# Side-chain swaps in a nanobody against a Desulfobacula polyketide cyclase

A tyrosine lies amid the β-strands that form this site on a polyketide cyclase from Desulfobacula sp., with arginines and hydrophobic side chains nearby. The binder is a nanobody (VHH) that meets the sheet with both its CDR loops and its framework. All structures and binding effects are computed estimates, and none has been tested experimentally.

Target sequence: MILPFDDFLNKKNLYRFNSSFNIDAPLELIWNELINYKKWPDWCKGLQRIEPLDQFDHLQKGNNIRSVWKGALPYTIVVDAVVRDFIQYSFLSFAVTGDLYGEGRCYFLPSRDNTIINFIWNVSPTKLWMKMSSPFARSVFIENHDQIVEQAVTGFTRRIEQKLGFFMLNNLL

Starting nanobody: QVQLQESGGGLVQAGGSLRLSCAVSGITISNAYMYWYRQAPGKQRELVAIITDGGDTNYADSAKGRFTISRDNTKNTVYLQMDNLKPEDTAVYYCNADEEWDFYWGQGTQVTVSS

Structure prediction before any mutation:
């Protein structure tokens, strides 16, 4: 467990998110678009700003990236993510610090002209005002997170569909 | 200390079958997603099969109809039944366990399919 000792003792500050997405596109297209993190603002509505804290221009092992996120709630979330494991076209994992502390991973499965992505991550808020023990406060945090993820997946899917349509049109004629 | 130990690999002729096992210690797999990956020489490691904690399965196109992932939570073990093997299935096969808070890789088992 990578959470601070206090968060370990207070399991209500621990959040586990497990999502599965089926995207109607080849894995290589999805992967190449995803690792180009500098283009994420073009499709990811909740992402206010993203910048490397290192010299890397795309996701790779050891890449350290600062991002600023905002959902419907009147605050921003600033996190630093370090890519830990990176297996091209199949798996990546990352550790998160800043306003959130935790880790996540993505599993990629090619299936016909589709790709299934399992995205799993575990986080704890690090600021005192974000550490909420009531069921209402917890559900507000989860709902805000889910809105950001839903908007990101929707934006990503649209961008992938546009890119796939461009490739298909150019190759048909 | 969590350990994933793959076994059941070996040499088999094309058209044959193998059953891989991944015995897990240090965690219980009952709430884990289990994955089989493979890596052929000179290729990137690729995901071939998924089984969720609820028993739902998904397969890569290269594995559909020939490979079956299954789990036995009482033995804390996941399996990959591989039928109608082809030379292109030659690879090191890796187990991955993703339980609630962390994930783990096995050491791998070699599968060699001769023509």

Numbering is sequential along each chain, not by an antibody scheme. Every swap is in the nanobody, and each mutant is built on and compared with the current lead, initially the starting design.

## 1. Asn58Gly/Glu99Arg

Asn58 in CDR2 rests on target Ile116, while Glu99 in CDR3 only grazes target Arg16 and Arg105. Predicted engagement of the target wanes sharply, and the lead stands. No reliable pose emerges. Glycine removes the side chain facing the isoleucine, and the new arginine may be repelled by the target's own.

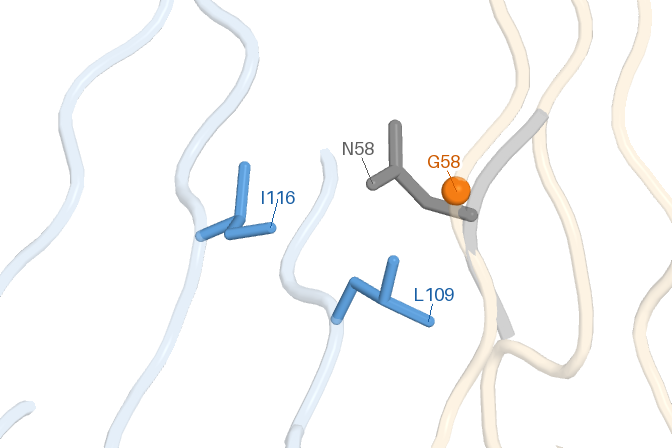
Asn58Gly beside target Leu109 and Ile116, with the old side chain in gray, the new in orange and target residues in blue. Each close-up shows one of several predicted models, with close polar atoms joined by dashes; the discussion ignores those that don't recur across predictions.

## 2. Tyr35Glu/Asn58Met

Tyr35 in CDR1 lies against target Tyr107 and hydrogen-bonds to target Asn118; Asn58 touches target Ile116. This mutant is predicted to bind far less favorably than the current lead. Its placement is uncertain. Trading a ring for a charge beside target Tyr107 is a plausible cause, though the methionine's part is unknown.

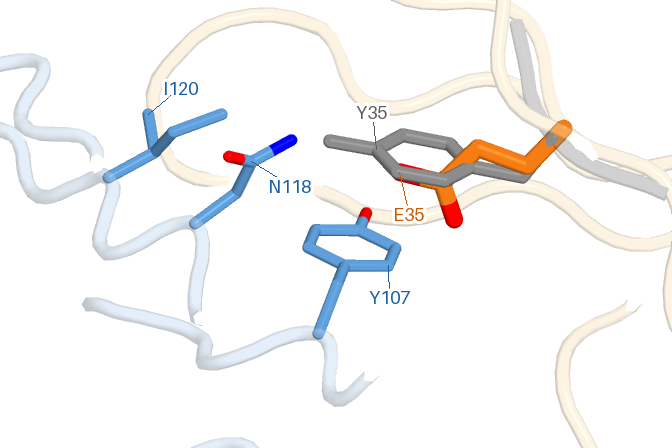
Tyr35Glu, overlaid on the earlier design's pose, with target Tyr107, Asn118 and Ile120.

## 3. Asn96Ser/Phe103Ile

In CDR3, Asn96 hydrogen-bonds to target Tyr107, and Phe103 sits against target Phe91, Ser93 and Arg105. Predicted affinity is greatly reduced. The complex has no well-defined arrangement. Serine may be too short to reach the tyrosine, and isoleucine lacks a flat face for the target's phenylalanine and arginine.

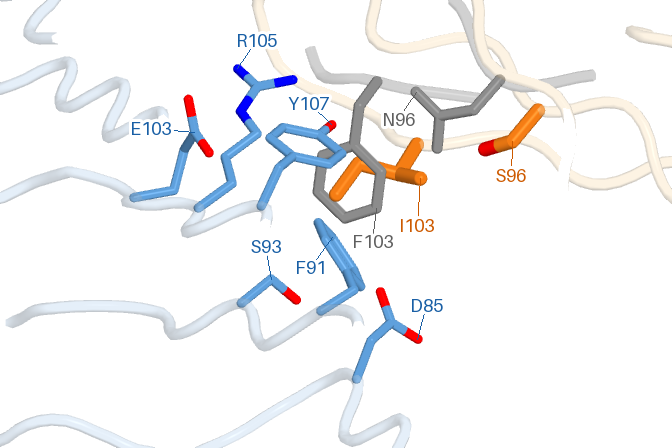
Asn96Ser and Phe103Ile with target Phe91, Ser93, Arg105 and Tyr107.

## 4. Tyr33Ile/Asn96Asp

Tyr33 in CDR1 leans on target Asn18, and Asn96 bonds to target Tyr107. With these swaps, modeled affinity worsens markedly. The nanobody cannot be placed with confidence. Aspartate keeps asparagine's shape but adds a charge and loses a hydrogen-bond donor, which may compound the loss of the ring at 33.

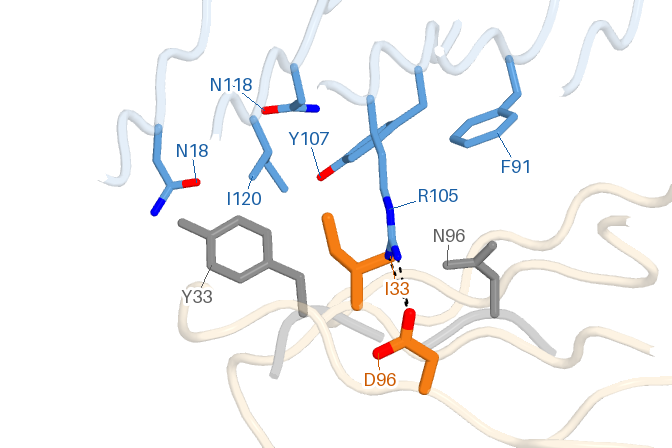
Tyr33Ile and Asn96Asp with target Asn18, Tyr107 and Asn118.

## 5. Asn58Leu/Phe103Tyr

Asn58 contacts target Ile116, and the Phe103 ring meets target Phe91, Ser93 and Arg105. Predicted engagement intensifies, and this mutant becomes the current lead.

Leu58 keeps the isoleucine contact with a better-matched, nonpolar side chain. Tyr103 retains the ring's partners, extends to target Arg84 and Asp85, and hydrogen-bonds to target Asp85 and Ser93. Its hydroxyl appears to suit the polar rim of this patch, although the gain cannot be divided between the swaps.

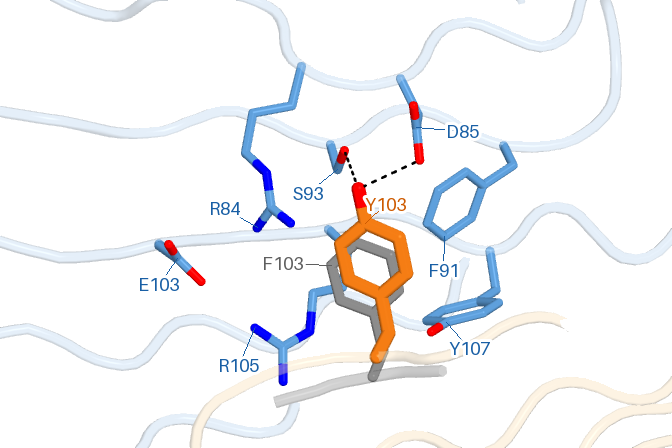
Phe103Tyr with target Arg84, Asp85, Phe91, Ser93 and Arg105.

## 6. Tyr33Ile/Tyr35Phe

In the current lead, Tyr33 touches target Asn18 and Asn118, while Tyr35 contacts target Tyr107 and bonds to target Asn118. The simulated complex is less favorable, so the lead is retained.

Ile33 only brushes the target. Phe35 still meets target Tyr107 but has no hydroxyl for the asparagine. Nanobody Tyr37 also loses its hydrogen bond to the target Ser90 backbone, and nanobody Leu47 and Ile50 lose some packing, suggesting that the CDR1 tyrosines help seat the wider interface.

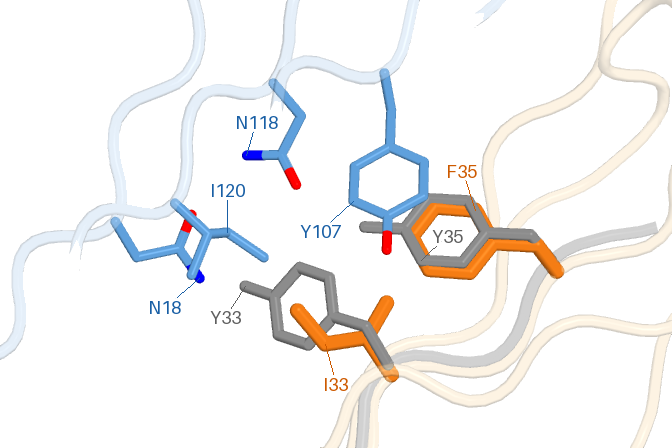
Tyr33Ile and Tyr35Phe with target Asn18, Tyr107, Asn118 and Ile120.

## 7. Trp101Leu/Tyr103Lys

Trp101 in CDR3 rests on target Leu14, and Tyr103 covers the patch around target Phe91, bonding to target Asp85 and Ser93. Computed affinity drops steeply. No dependable pose is found. Lysine gives up the ring and would bring a positive charge near target Arg84 and Arg105, which may outweigh any attraction to the aspartate.

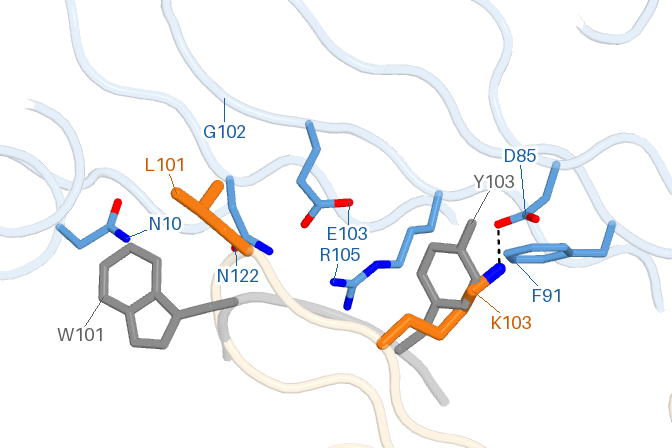
Trp101Leu and Tyr103Lys with target Asp85, Phe91, Arg105 and Asn122.

## 8. Tyr33Thr/Tyr35Leu

Tyr33 and Tyr35 together span target Asn18, Asn118 and Tyr107. The pair of swaps leaves predicted affinity much worse.

Thr33 makes no lasting contact, and Leu35 reaches target Tyr107 without bonding to target Asn118. The bond from nanobody Tyr37 to target Ser90 again disappears, as does some packing by nanobody Leu47. The predicted loss exceeds that in mutant 6, consistent with a preference for larger side chains here.

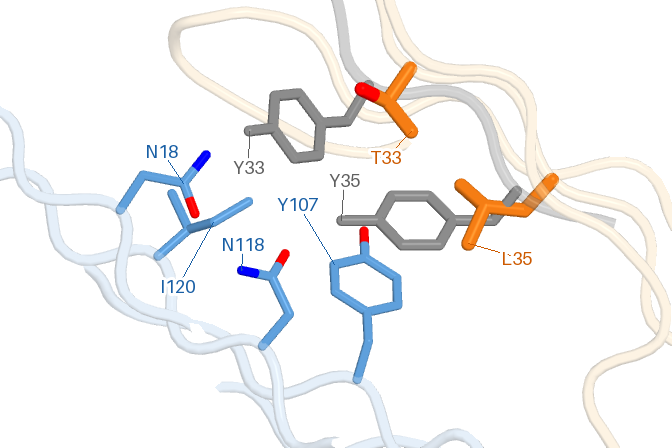
Tyr33Thr and Tyr35Leu with target Asn18, Tyr107, Asn118 and Ile120.

## 9. Asp98Val/Glu99Asp

Asp98 in CDR3 forms a salt bridge with target Arg105, hydrogen-bonds to target Tyr107 and touches target Ile120. The Glu99 backbone bonds to the same arginine. Modeled engagement weakens severely. The binding geometry is unresolved. Valine can make neither of the aspartate's polar interactions, probably a greater disturbance than shortening the neighboring acid.

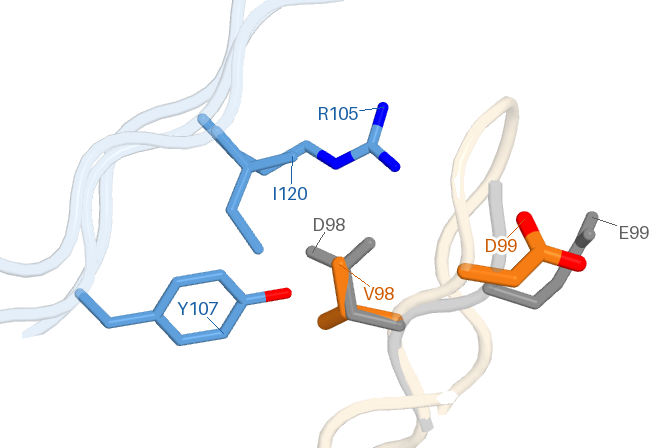
Asp98Val and Glu99Asp, overlaid on the earlier design's pose, with target Arg105, Tyr107 and Ile120.

## 10. Glu100Gly/Trp101Asp

Glu100 lies against target Arg16, its backbone bonded to target Asn122, and Trp101 touches target Leu14. This mutant is predicted to bind more favorably and takes over as the current lead.

The Gly100 backbone hydrogen-bonds to target Arg105 and Asn122. Asp101 forms a salt bridge with target Arg16, contacts target Lys12 and makes a backbone bond to target Asn122. Glycine's flexibility may let the loop settle against the sheet and present the acid to this basic edge, but neither swap is tested alone.

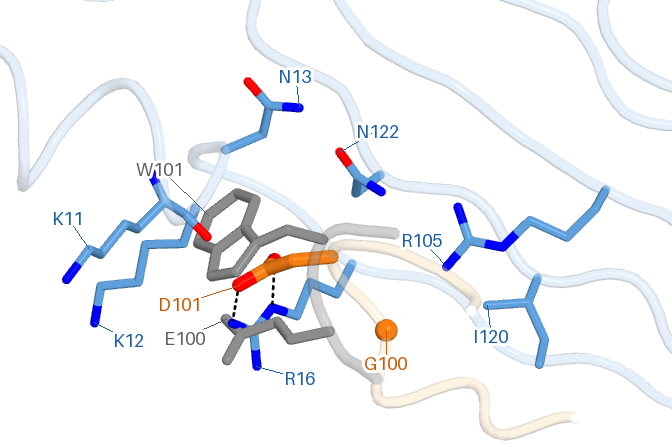
Glu100Gly and Trp101Asp with target Lys12, Arg16, Arg105 and Asn122.

## 11. Tyr35Asp/Asp98Asn

Tyr35 and Asp98 both contact target Tyr107, the former also bonding to target Asn118 and the latter pairing with target Arg105. Expected affinity is far lower than the current lead's. No convincing pose results. Asparagine cannot sustain the salt bridge, and aspartate at 35 is probably too short and polar to replace the ring.

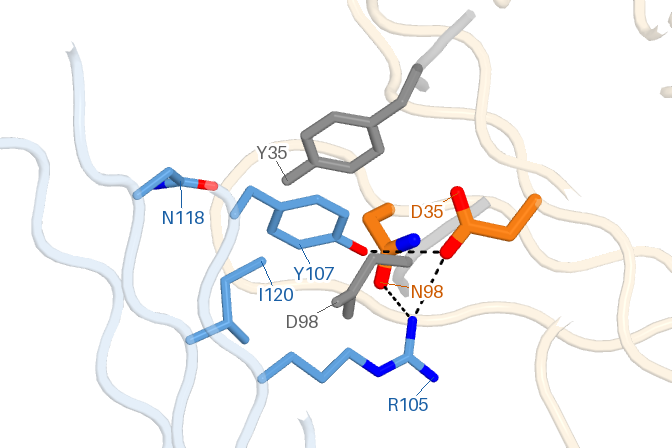
Tyr35Asp and Asp98Asn with target Arg105, Tyr107, Asn118 and Ile120.

## 12. Leu58Trp/Asp102Arg

Leu58 sits on target Ile116, while Asp102 in CDR3 lies near the like charge of target Glu103. After these swaps, computed affinity worsens, and the lead is kept.

Trp58 meets target Leu109 and Pro110 instead of Ile116. Arg102 touches target Phe5 and forms no salt bridge with the glutamate. Nanobody Asp101 gains a contact with target Leu9, but nanobody Tyr33 loses both asparagine contacts and Tyr35 its hydrogen bond. The bulkier residues may shift the nanobody enough to cancel any relief of repulsion.

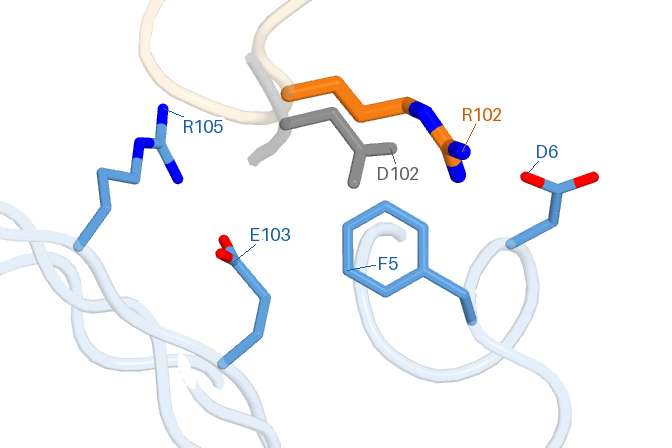
Asp102Arg with target Phe5, Asp6, Glu103 and Arg105.

## 13. Tyr35Asn/Glu99Thr

Tyr35 links target Tyr107 and Asn118, whereas Glu99 has no persistent contact in the current lead. Predicted engagement falls away sharply. The models leave the nanobody's position in doubt. Losing the tyrosine is the likelier cause, since asparagine can hydrogen-bond but has neither its reach nor its ring.

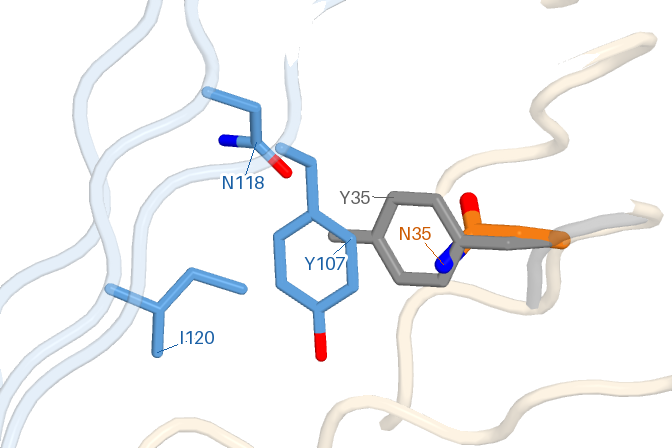
Tyr35Asn, overlaid on the earlier design's pose, with target Tyr107, Asn118 and Ile120.

## 14. Asp101Phe/Tyr103Leu

Asp101 pairs with target Arg16, and Tyr103 hydrogen-bonds to target Asp85 and Ser93. The simulated complex is much less favorable than the current lead's.

Phe101 touches target Leu14 and makes a backbone bond to target Arg105, while Leu103 keeps only target Phe91 and Arg105. Nanobody Tyr33 gains a bond to target Asn18, but nanobody Tyr37 and Asn96 lose theirs to target Ser90 and Tyr107. Nonpolar packing seems a poor substitute for the lost salt bridge and hydrogen bonds.

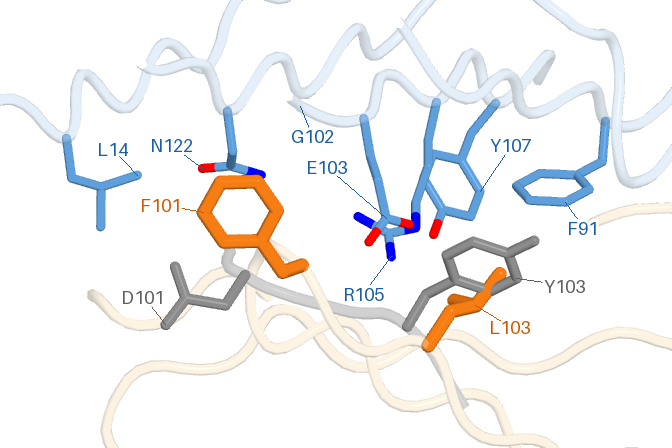
Asp101Phe and Tyr103Leu with target Leu14, Phe91, Arg105 and Tyr107.

## 15. Asp98Leu/Asp101Asn

Asp98 and Asp101 form salt bridges with target Arg105 and Arg16, respectively. Modeled affinity is heavily reduced. No binding mode is predicted with confidence. Both replacements are close to aspartate in size but neutral, which points to lost charge pairing.

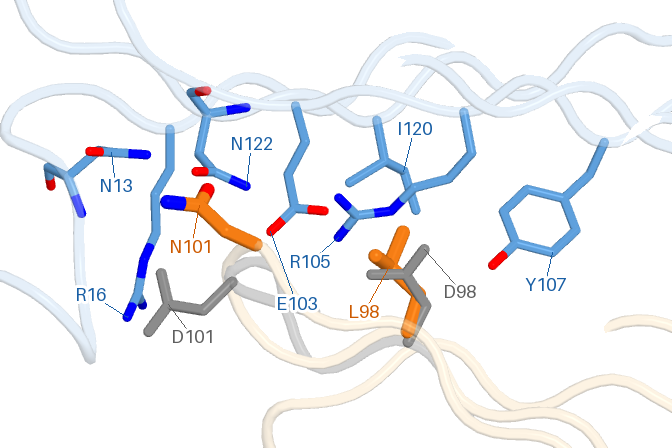
Asp98Leu and Asp101Asn, overlaid on the earlier design's pose, with target Arg16, Arg105 and Tyr107.

## 16. Asp98Thr/Asp101Phe

Besides pairing with the target's arginines, Asp98 bonds to target Tyr107 and Asp101 touches target Lys12. With this combination, predicted affinity is far worse. The pose is indeterminate. Threonine offers a hydroxyl but no charge, and phenylalanine is nonpolar, so both arginines presumably lose their acidic partners.

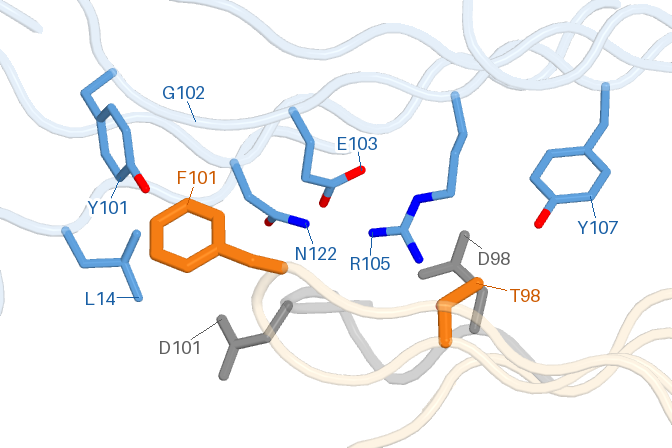
Asp98Thr and Asp101Phe with target Leu14, Arg105, Tyr107 and Asn122.

## Final design and target preferences

The best design is mutant 10, carrying Asn58Leu/Glu100Gly/Trp101Asp/Phe103Tyr. Its interface is modeled with confidence, and it is predicted to bind far better than the starting nanobody.

Final sequence: QVQLQESGGGLVQAGGSLRLSCAVSGITISNAYMYWYRQAPGKQRELVAIITDGGDTLYADSAKGRFTISRDNTKNTVYLQMDNLKPEDTAVYYCNADEGDDYYWGQGTQVTVSS

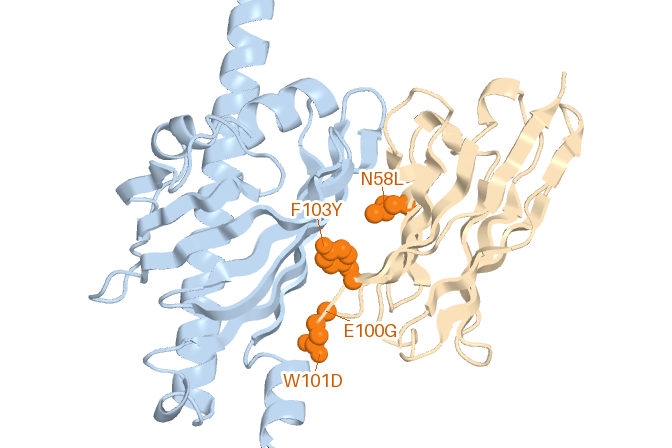
The final complex, with the target in pale blue, the nanobody in pale orange and side chains that differ from the start as orange spheres.

Because the swaps come in pairs, preferences at single positions are inferences. Around target Tyr107, the predictions favor a nanobody with Tyr35, Asn96 and Asp98, which combine ring packing, hydrogen bonds and a salt bridge to target Arg105. Nanobody Tyr33 covers the neighboring target asparagines.

Further out, they favor tyrosine at nanobody position 103, with its ring on target Phe91 and its hydroxyl near target Asp85 and Ser93. They also favor Gly100 followed by Asp101 toward target Arg16, and a medium-sized leucine at 58 against target Ile116. Nanobody framework residues Tyr37, Arg45, Leu47, Asp61, Lys64 and Trp105 complete the interface, though none is varied here.

The predictions argue against smaller or hydroxyl-free replacements for the CDR1 tyrosines, neutral residues at 98, nonaromatic residues at 103, and giving up the acid at 101. Added bulk at 58 together with charge reversal at 102 is also disfavored, even though it removes an apparent repulsion.